# Minibinder mutations against mouse killer cell lectin-like receptor 4

The target was the C-type lectin domain of killer cell lectin-like receptor 4 from Mus musculus.

Target sequence: GVKVYWFCYGMKCYYFVMDRKPWSRCKQSCQNSSLTLLKIDDEDELKFLQLVVPSDSCWIGLSYDNKKKDWAWIDNRPSKLALNTTKYNIRDGGCMFLSKTRLDNNYCDQSFICICGKRL

Starting binder sequence: GAEAQRAKNNKKIKKARAKIKKYQEEGDEKKIDKAVDKLKGVFSDEQIEFLKAMMRAFAEVGLNLLEAAVEEDDFAGQKFGPADSLDDAVKASQ

Structure prediction before any mutation:
Amino acid sequence: GVKVYWFCYGMKCYYFVMDRKPWSRCKQSCQNSSLTLLKIDDEDELKFLQLVVPSDSCWIGLSYDNKKKDWAWIDNRPSKLALNTTKYNIRDGGCMFLSKTRLDNNYCDQSFICICGKRL
Amino acid sequence: GAEAQRAKNNKKIKKARAKIKKYQEEGDEKKIDKAVDKLKGVFSDEQIEFLKAMMRAFAEVGLNLLEAAVEEDDFAGQKFGPADSLDDAVKASQ
């Protein structure tokens, strides 16, 4: 089957790693190819992604930072995407995934598809 | 012009997507391939073969890519495809 599929839209390219793996392995895989685990910049991007992602859960570049006691994007900078983080009950060891219908947390050691991103 | 061609392409994409969704429910891979082939000229030959492969392996994603191509003016026919690795995908996307 397809190992990776990719597409570019707007100012980004998106790369889906179909071999499911834990969040940290997704982060490393993206970095090894000079990509980053996806940061979603705003509501329009989220809307678009939910049209194109599979039903499967996909890891994105958002995880719980125990030092900050808050969810942090992989670049440690804010996003225009407004999140109500009070509903995400898995804190320590928690990571965020995206599917067609959900943006939600799970334990980071679960194995999901990776979404790597590259800014153009 | 370019707007008129995009409107014609979008009409073709919408028609093909509806047929593929129906044929997917029927399990008819030959009819799916034929419907994707009607998008030649909208997408490159490489993109057509990728769409056929995606419809077999991950039909939901394939259908979603076609929907996105209609809804996002700059998406259609530009840049997408399969790859054997992230490194290959990065090279192909450049």

All structures and binding effects described here were computed, and none was measured.

## The binder's strand and helix 4

P82V, in the binder's strand, ranked better than the starting design. Proline had touched only target V2, whereas valine reached both V2 and Y5. This stretch paired with a target strand through backbone hydrogen bonds, so a β-branched residue probably suited it better than proline. Nearby, binder F58 gained a contact with target Y5, and the packing of helix 5 rearranged. P82V was carried forward.

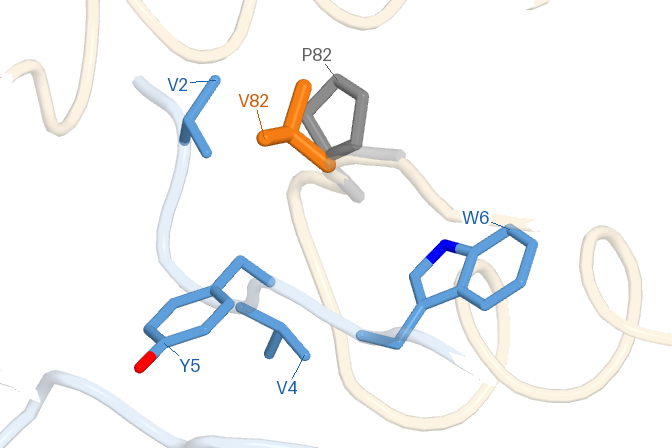
P82V beside target V2, V4, Y5 and W6, with the old side chain in gray, the new one in orange and target residues in blue. Here and below, any dashes link polar atoms that lie close in one sampled model; the discussion ignores those that don't recur across predictions.

Adding V61F in helix 4 made the binder more likely to bind, by the model. Valine had rested against target Y5, while phenylalanine extended to F7, F16 and P54 as well. The ring plausibly filled a largely aromatic patch that valine was too short to cover. Binder A57 also came into contact with target Y5, and P82V+V61F became the best design so far.

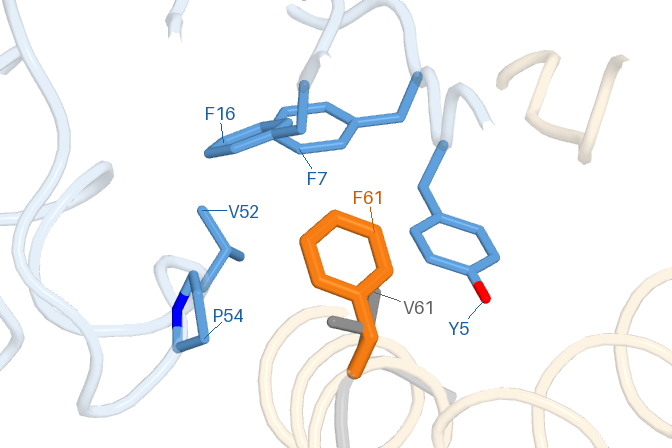
V61F among target Y5, F7, F16, V52 and P54.

## The loop after helix 4 and the adjoining strand

F75L was predicted to be strongly deleterious. In this binder loop, phenylalanine had lain against target F7, Y9 and F48, and leucine kept only Y9. The contact between binder A57 and target Y5 also disappeared. The smaller aliphatic side chain apparently could not span the three rings, which may have been costly in this background.

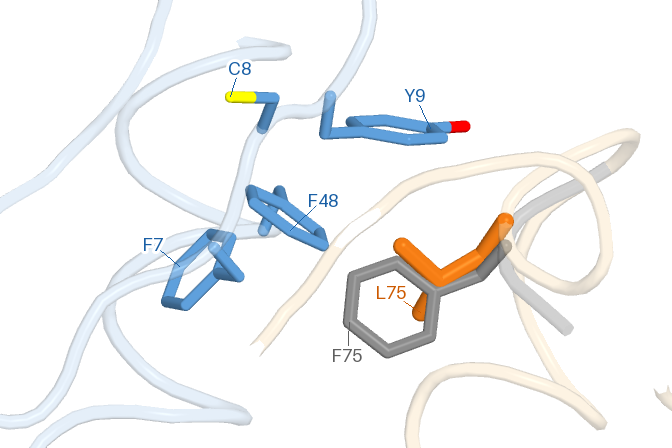
F75L facing target F7, Y9 and F48.

F75W also ranked far worse than the best design so far. Tryptophan retained all three aromatic partners, although binder A57 again parted from target Y5. The contacts at position 75 did not explain the drop; the bulkier indole may have fitted the loop less comfortably. F75 was retained.

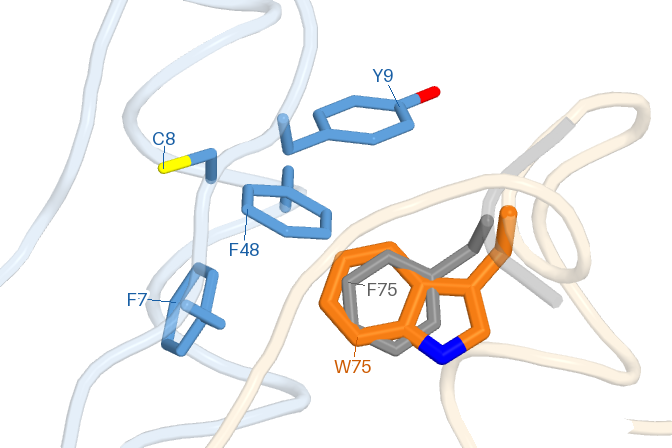
F75W facing target F7, Y9 and F48.

In the binder's strand, G81I was predicted to be highly damaging. Isoleucine preserved glycine's backbone hydrogen bond with target W6 and added packing against that residue, but the backbone bond between binder K79 and target C8 was lost. Making room for a branched side chain may have distorted the strand pairing, and glycine stayed.

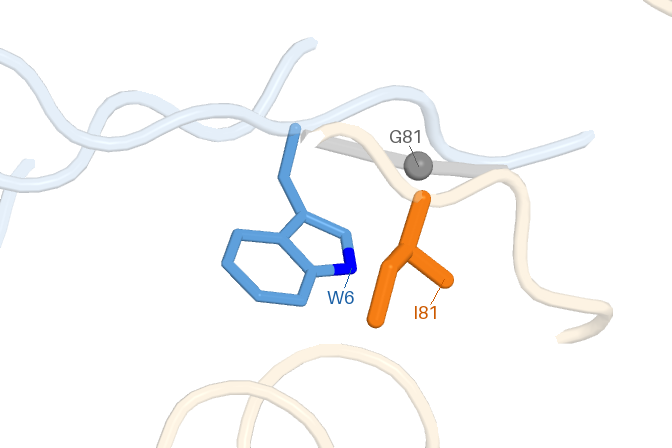
G81I next to target W6.

## Around target Y5 and F7

A57S, in helix 3, was predicted to be beneficial. Alanine had simply touched target Y5, while serine formed a hydrogen bond with it and contacted target V2. A small hydroxyl group seemed well placed to meet the polar end of a tyrosine already surrounded by nonpolar binder side chains. The best design so far was now P82V+V61F+A57S.

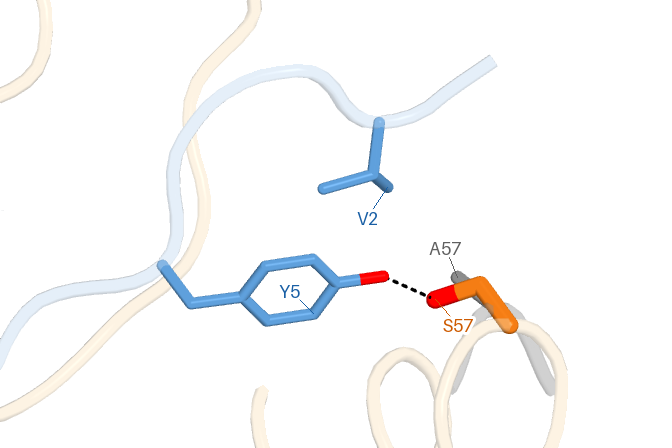
A57S beside target V2 and Y5.

F75L, tried again with S57 present, ranked about level with the best design so far. Leucine again gave up target F7 and F48 and held Y9. This time, however, binder F61 reached target V52 and binder A68 reached target L51. Those additions along helix 4 may have offset the loss, suggesting that the cost of a mutation depended on its background. The mutant was not kept.

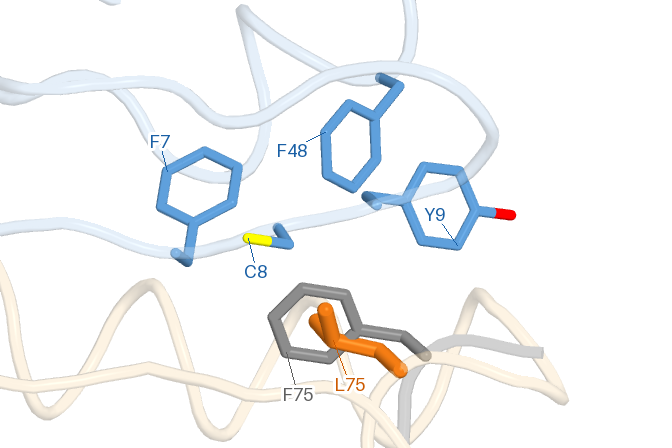
F75L in the S57 background, with target F7, Y9 and F48.

By the model, the F80Y mutant was much less likely to bind. Either ring at this strand position lay against target F7, but with tyrosine the hydrogen bond from binder S57 to target Y5 was absent. The added hydroxyl might have been awkward in a nonpolar setting and disturbed the fit, though the unchanged local contact offered no clear explanation.

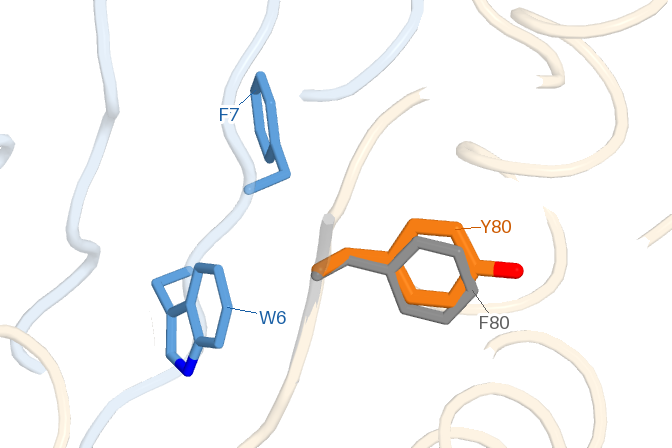
F80Y alongside target W6 and F7.

S57R ranked worse than the best design so far. Arginine only grazed target V2 and Y5, giving up serine's packing and hydrogen bond. The long, charged side chain seemingly found nothing useful in exchange at this spot on helix 3, and serine remained.

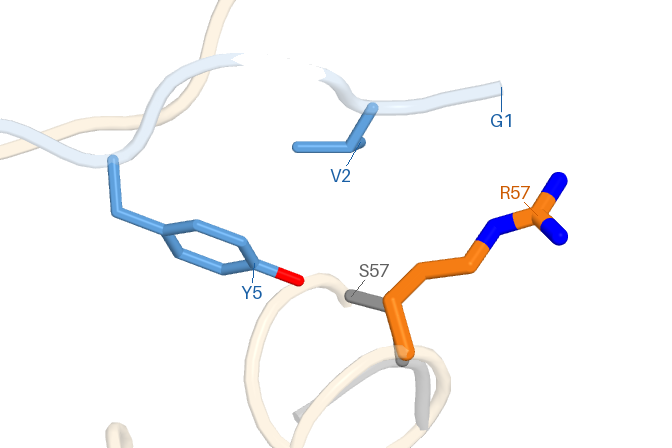
S57R near target G1, V2 and Y5.

## Around the target's P54 loop

E60V, in helix 4, was predicted to be severely damaging. Glutamate had packed against target P54 and S55 and hydrogen-bonded to both the backbone and side chain of S55. Valine had no stable partner, and the binder shifted on the target. Binder F50 moved onto target Y5 and F7, while binder M54, S57 and F58 lost interactions with Y5. The bonds to S55, which a valine side chain cannot make, probably helped hold the binder in position.

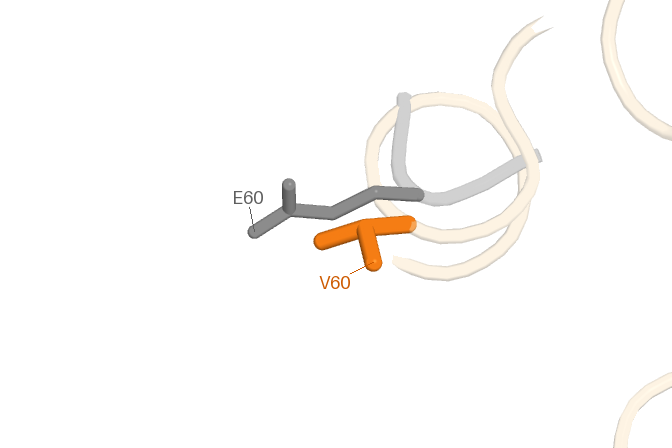
E60V, with the earlier binder superimposed on the new pose and no target residue close enough to draw.

Reversing the charge with E60R ranked far worse too. Glutamate had sat near the negatively charged target D56, but arginine formed no lasting contact with D56 or any other target residue. The binder again shifted and lost the same interactions with Y5, and a new salt bridge from binder E49 to target K3 did not rescue it. Fitting S55 appeared to matter more than complementing the nearby charge, and E60 stayed.

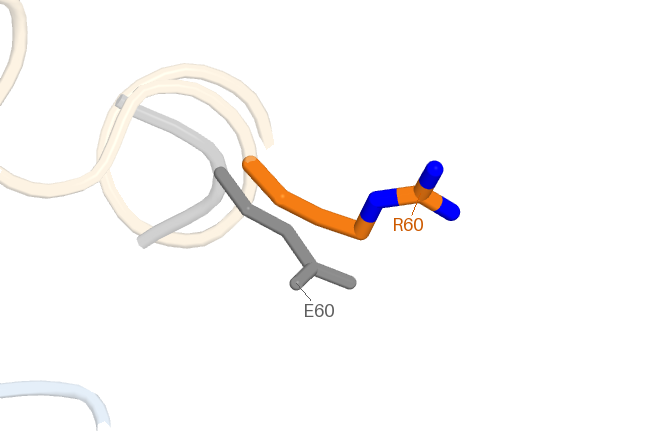
E60R, with the earlier binder overlaid on the new pose and no target residue near enough to show.

F58W, in the loop between helices 3 and 4, was predicted to be neutral. Tryptophan kept phenylalanine's contacts with target Y5, M18 and P54 and added F16 and I113, while binder A68 met target L51. The site evidently had room for a larger ring, but the contacts did not reveal why the extra packing brought no gain. The mutation was not carried forward.

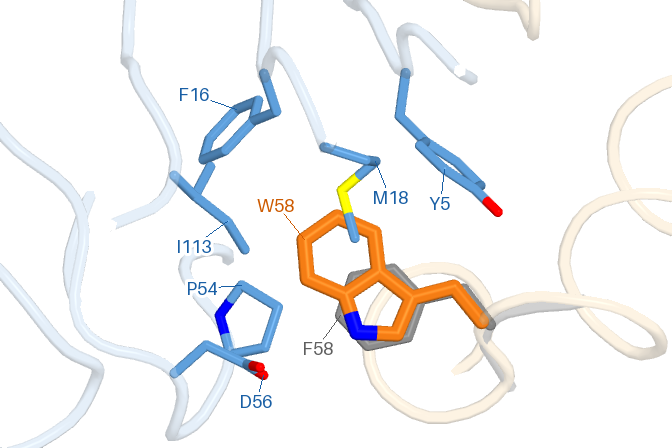
F58W among target Y5, F16, M18, P54 and I113.

## Helix 5 and the loop before it

A92Y, in helix 5, left the ranking essentially unchanged and was not kept. Tyrosine, like alanine, contacted only target W6. Binder D84 gained a backbone hydrogen bond with target V2 and a salt bridge with K3, while binder V82 lost its contact with V2 and binder A83 its backbone bond with K3. These exchanges may have roughly cancelled.

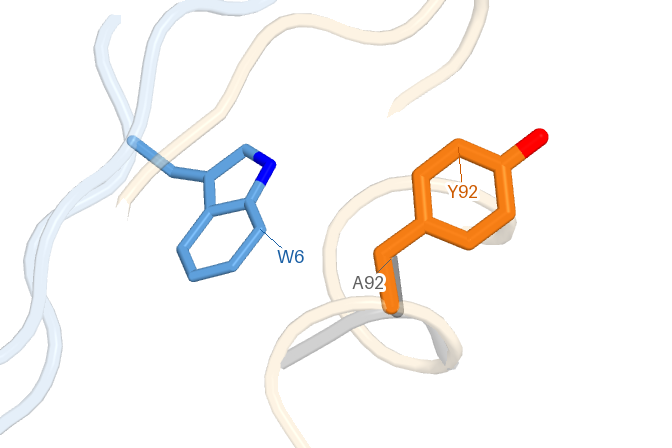
A92Y beside target W6.

The loop mutation S85A was predicted to be tolerated, with no advantage. Both serine and alanine merely brushed target V4, so the hydroxyl probably contributed little to the interface. S85 remained in place.

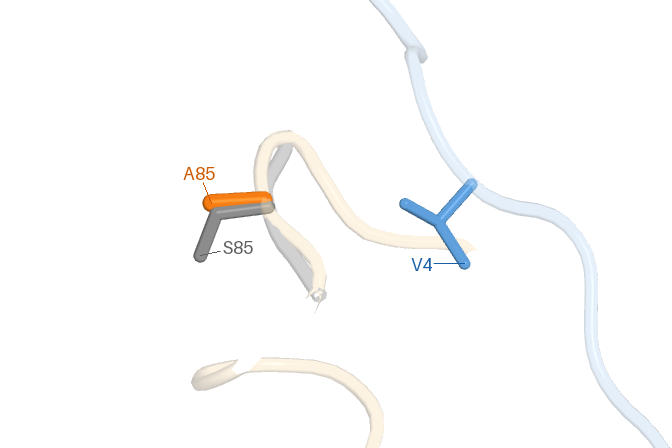
S85A near target V4.

## Polar side chains on helices 3 and 4

With E60Q, the binder was about as likely to bind as the best design so far, by the model. Glutamine retained both hydrogen bonds to target S55 and the contact with P54, though it no longer packed against S55. Removing the negative charge near target D56 brought no evident benefit. Taken with valine and arginine, this suggested that the position needed the reach and hydrogen bonding shared by glutamate and glutamine. E60 was retained.

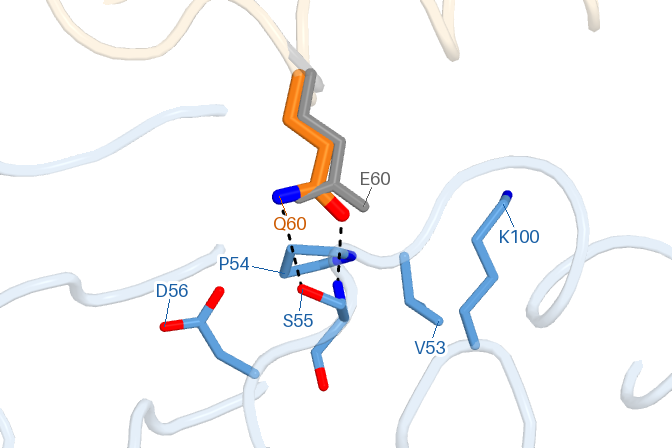
E60Q with target V53, P54, S55, D56 and K100.

S57E was predicted to be neutral and was not adopted. Glutamate only skimmed target K3 and Y5, losing serine's hydrogen bond to Y5 and its contact with V2. That bond therefore could not be the whole explanation for serine's advantage over alanine and arginine. An acidic residue may have been better suited than a basic one to the neighbourhood of target K3, although no salt bridge appeared.

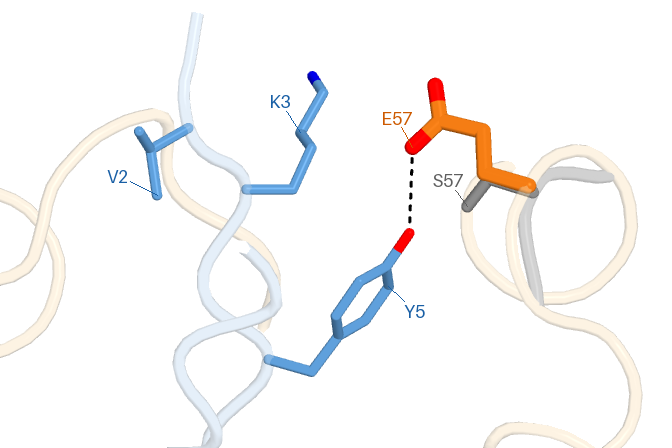
S57E near target V2, K3 and Y5.

## The whole interface

The best design overall was P82V+V61F+A57S. It ranked far better than the starting design, and its interface was predicted with confidence.

Final binder sequence: GAEAQRAKNNKKIKKARAKIKKYQEEGDEKKIDKAVDKLKGVFSDEQIEFLKAMMRSFAEFGLNLLEAAVEEDDFAGQKFGVADSLDDAVKASQ

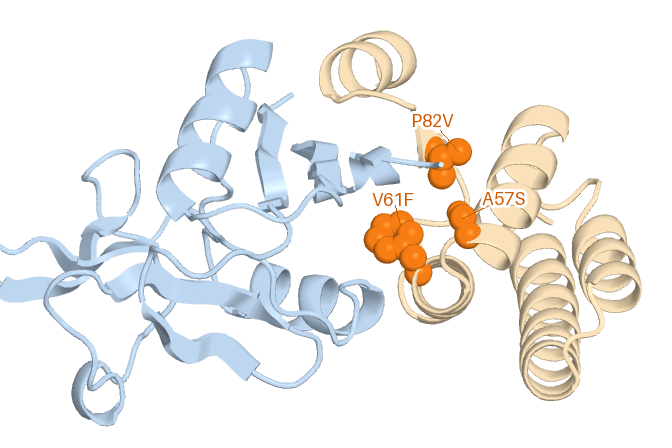
The final complex, with the target in pale blue, the binder in pale orange and the side chains of S57, F61 and V82 as orange spheres.

The predictions favored a binder that paired its backbone with the target strand from K3 to C8 and covered the aromatic residues on both faces. Binder positions 79, 81 and 83 supplied the pairing, with glycine preferred to isoleucine at 81 and valine to proline at 82. Phenylalanines at 61, 75 and 80 surrounded target F7, and position 58 accepted either phenylalanine or tryptophan. On the other face, binder L86, A89, V90 and S93 together covered target V4, W6, Y15 and L35, although these binder positions were never varied.

Among the polar positions, the model favored glutamate or glutamine at 60 to hydrogen-bond with target S55, and serine at 57, where glutamate did about as well. It argued against valine or arginine at 60, arginine at 57, tryptophan at 75, tyrosine at 80 and isoleucine at 81, and it tolerated leucine at 75 in only one of two backgrounds. Added bulk was predicted to help at 61, where it reached an aromatic patch, but offered no advantage at 58 or 92.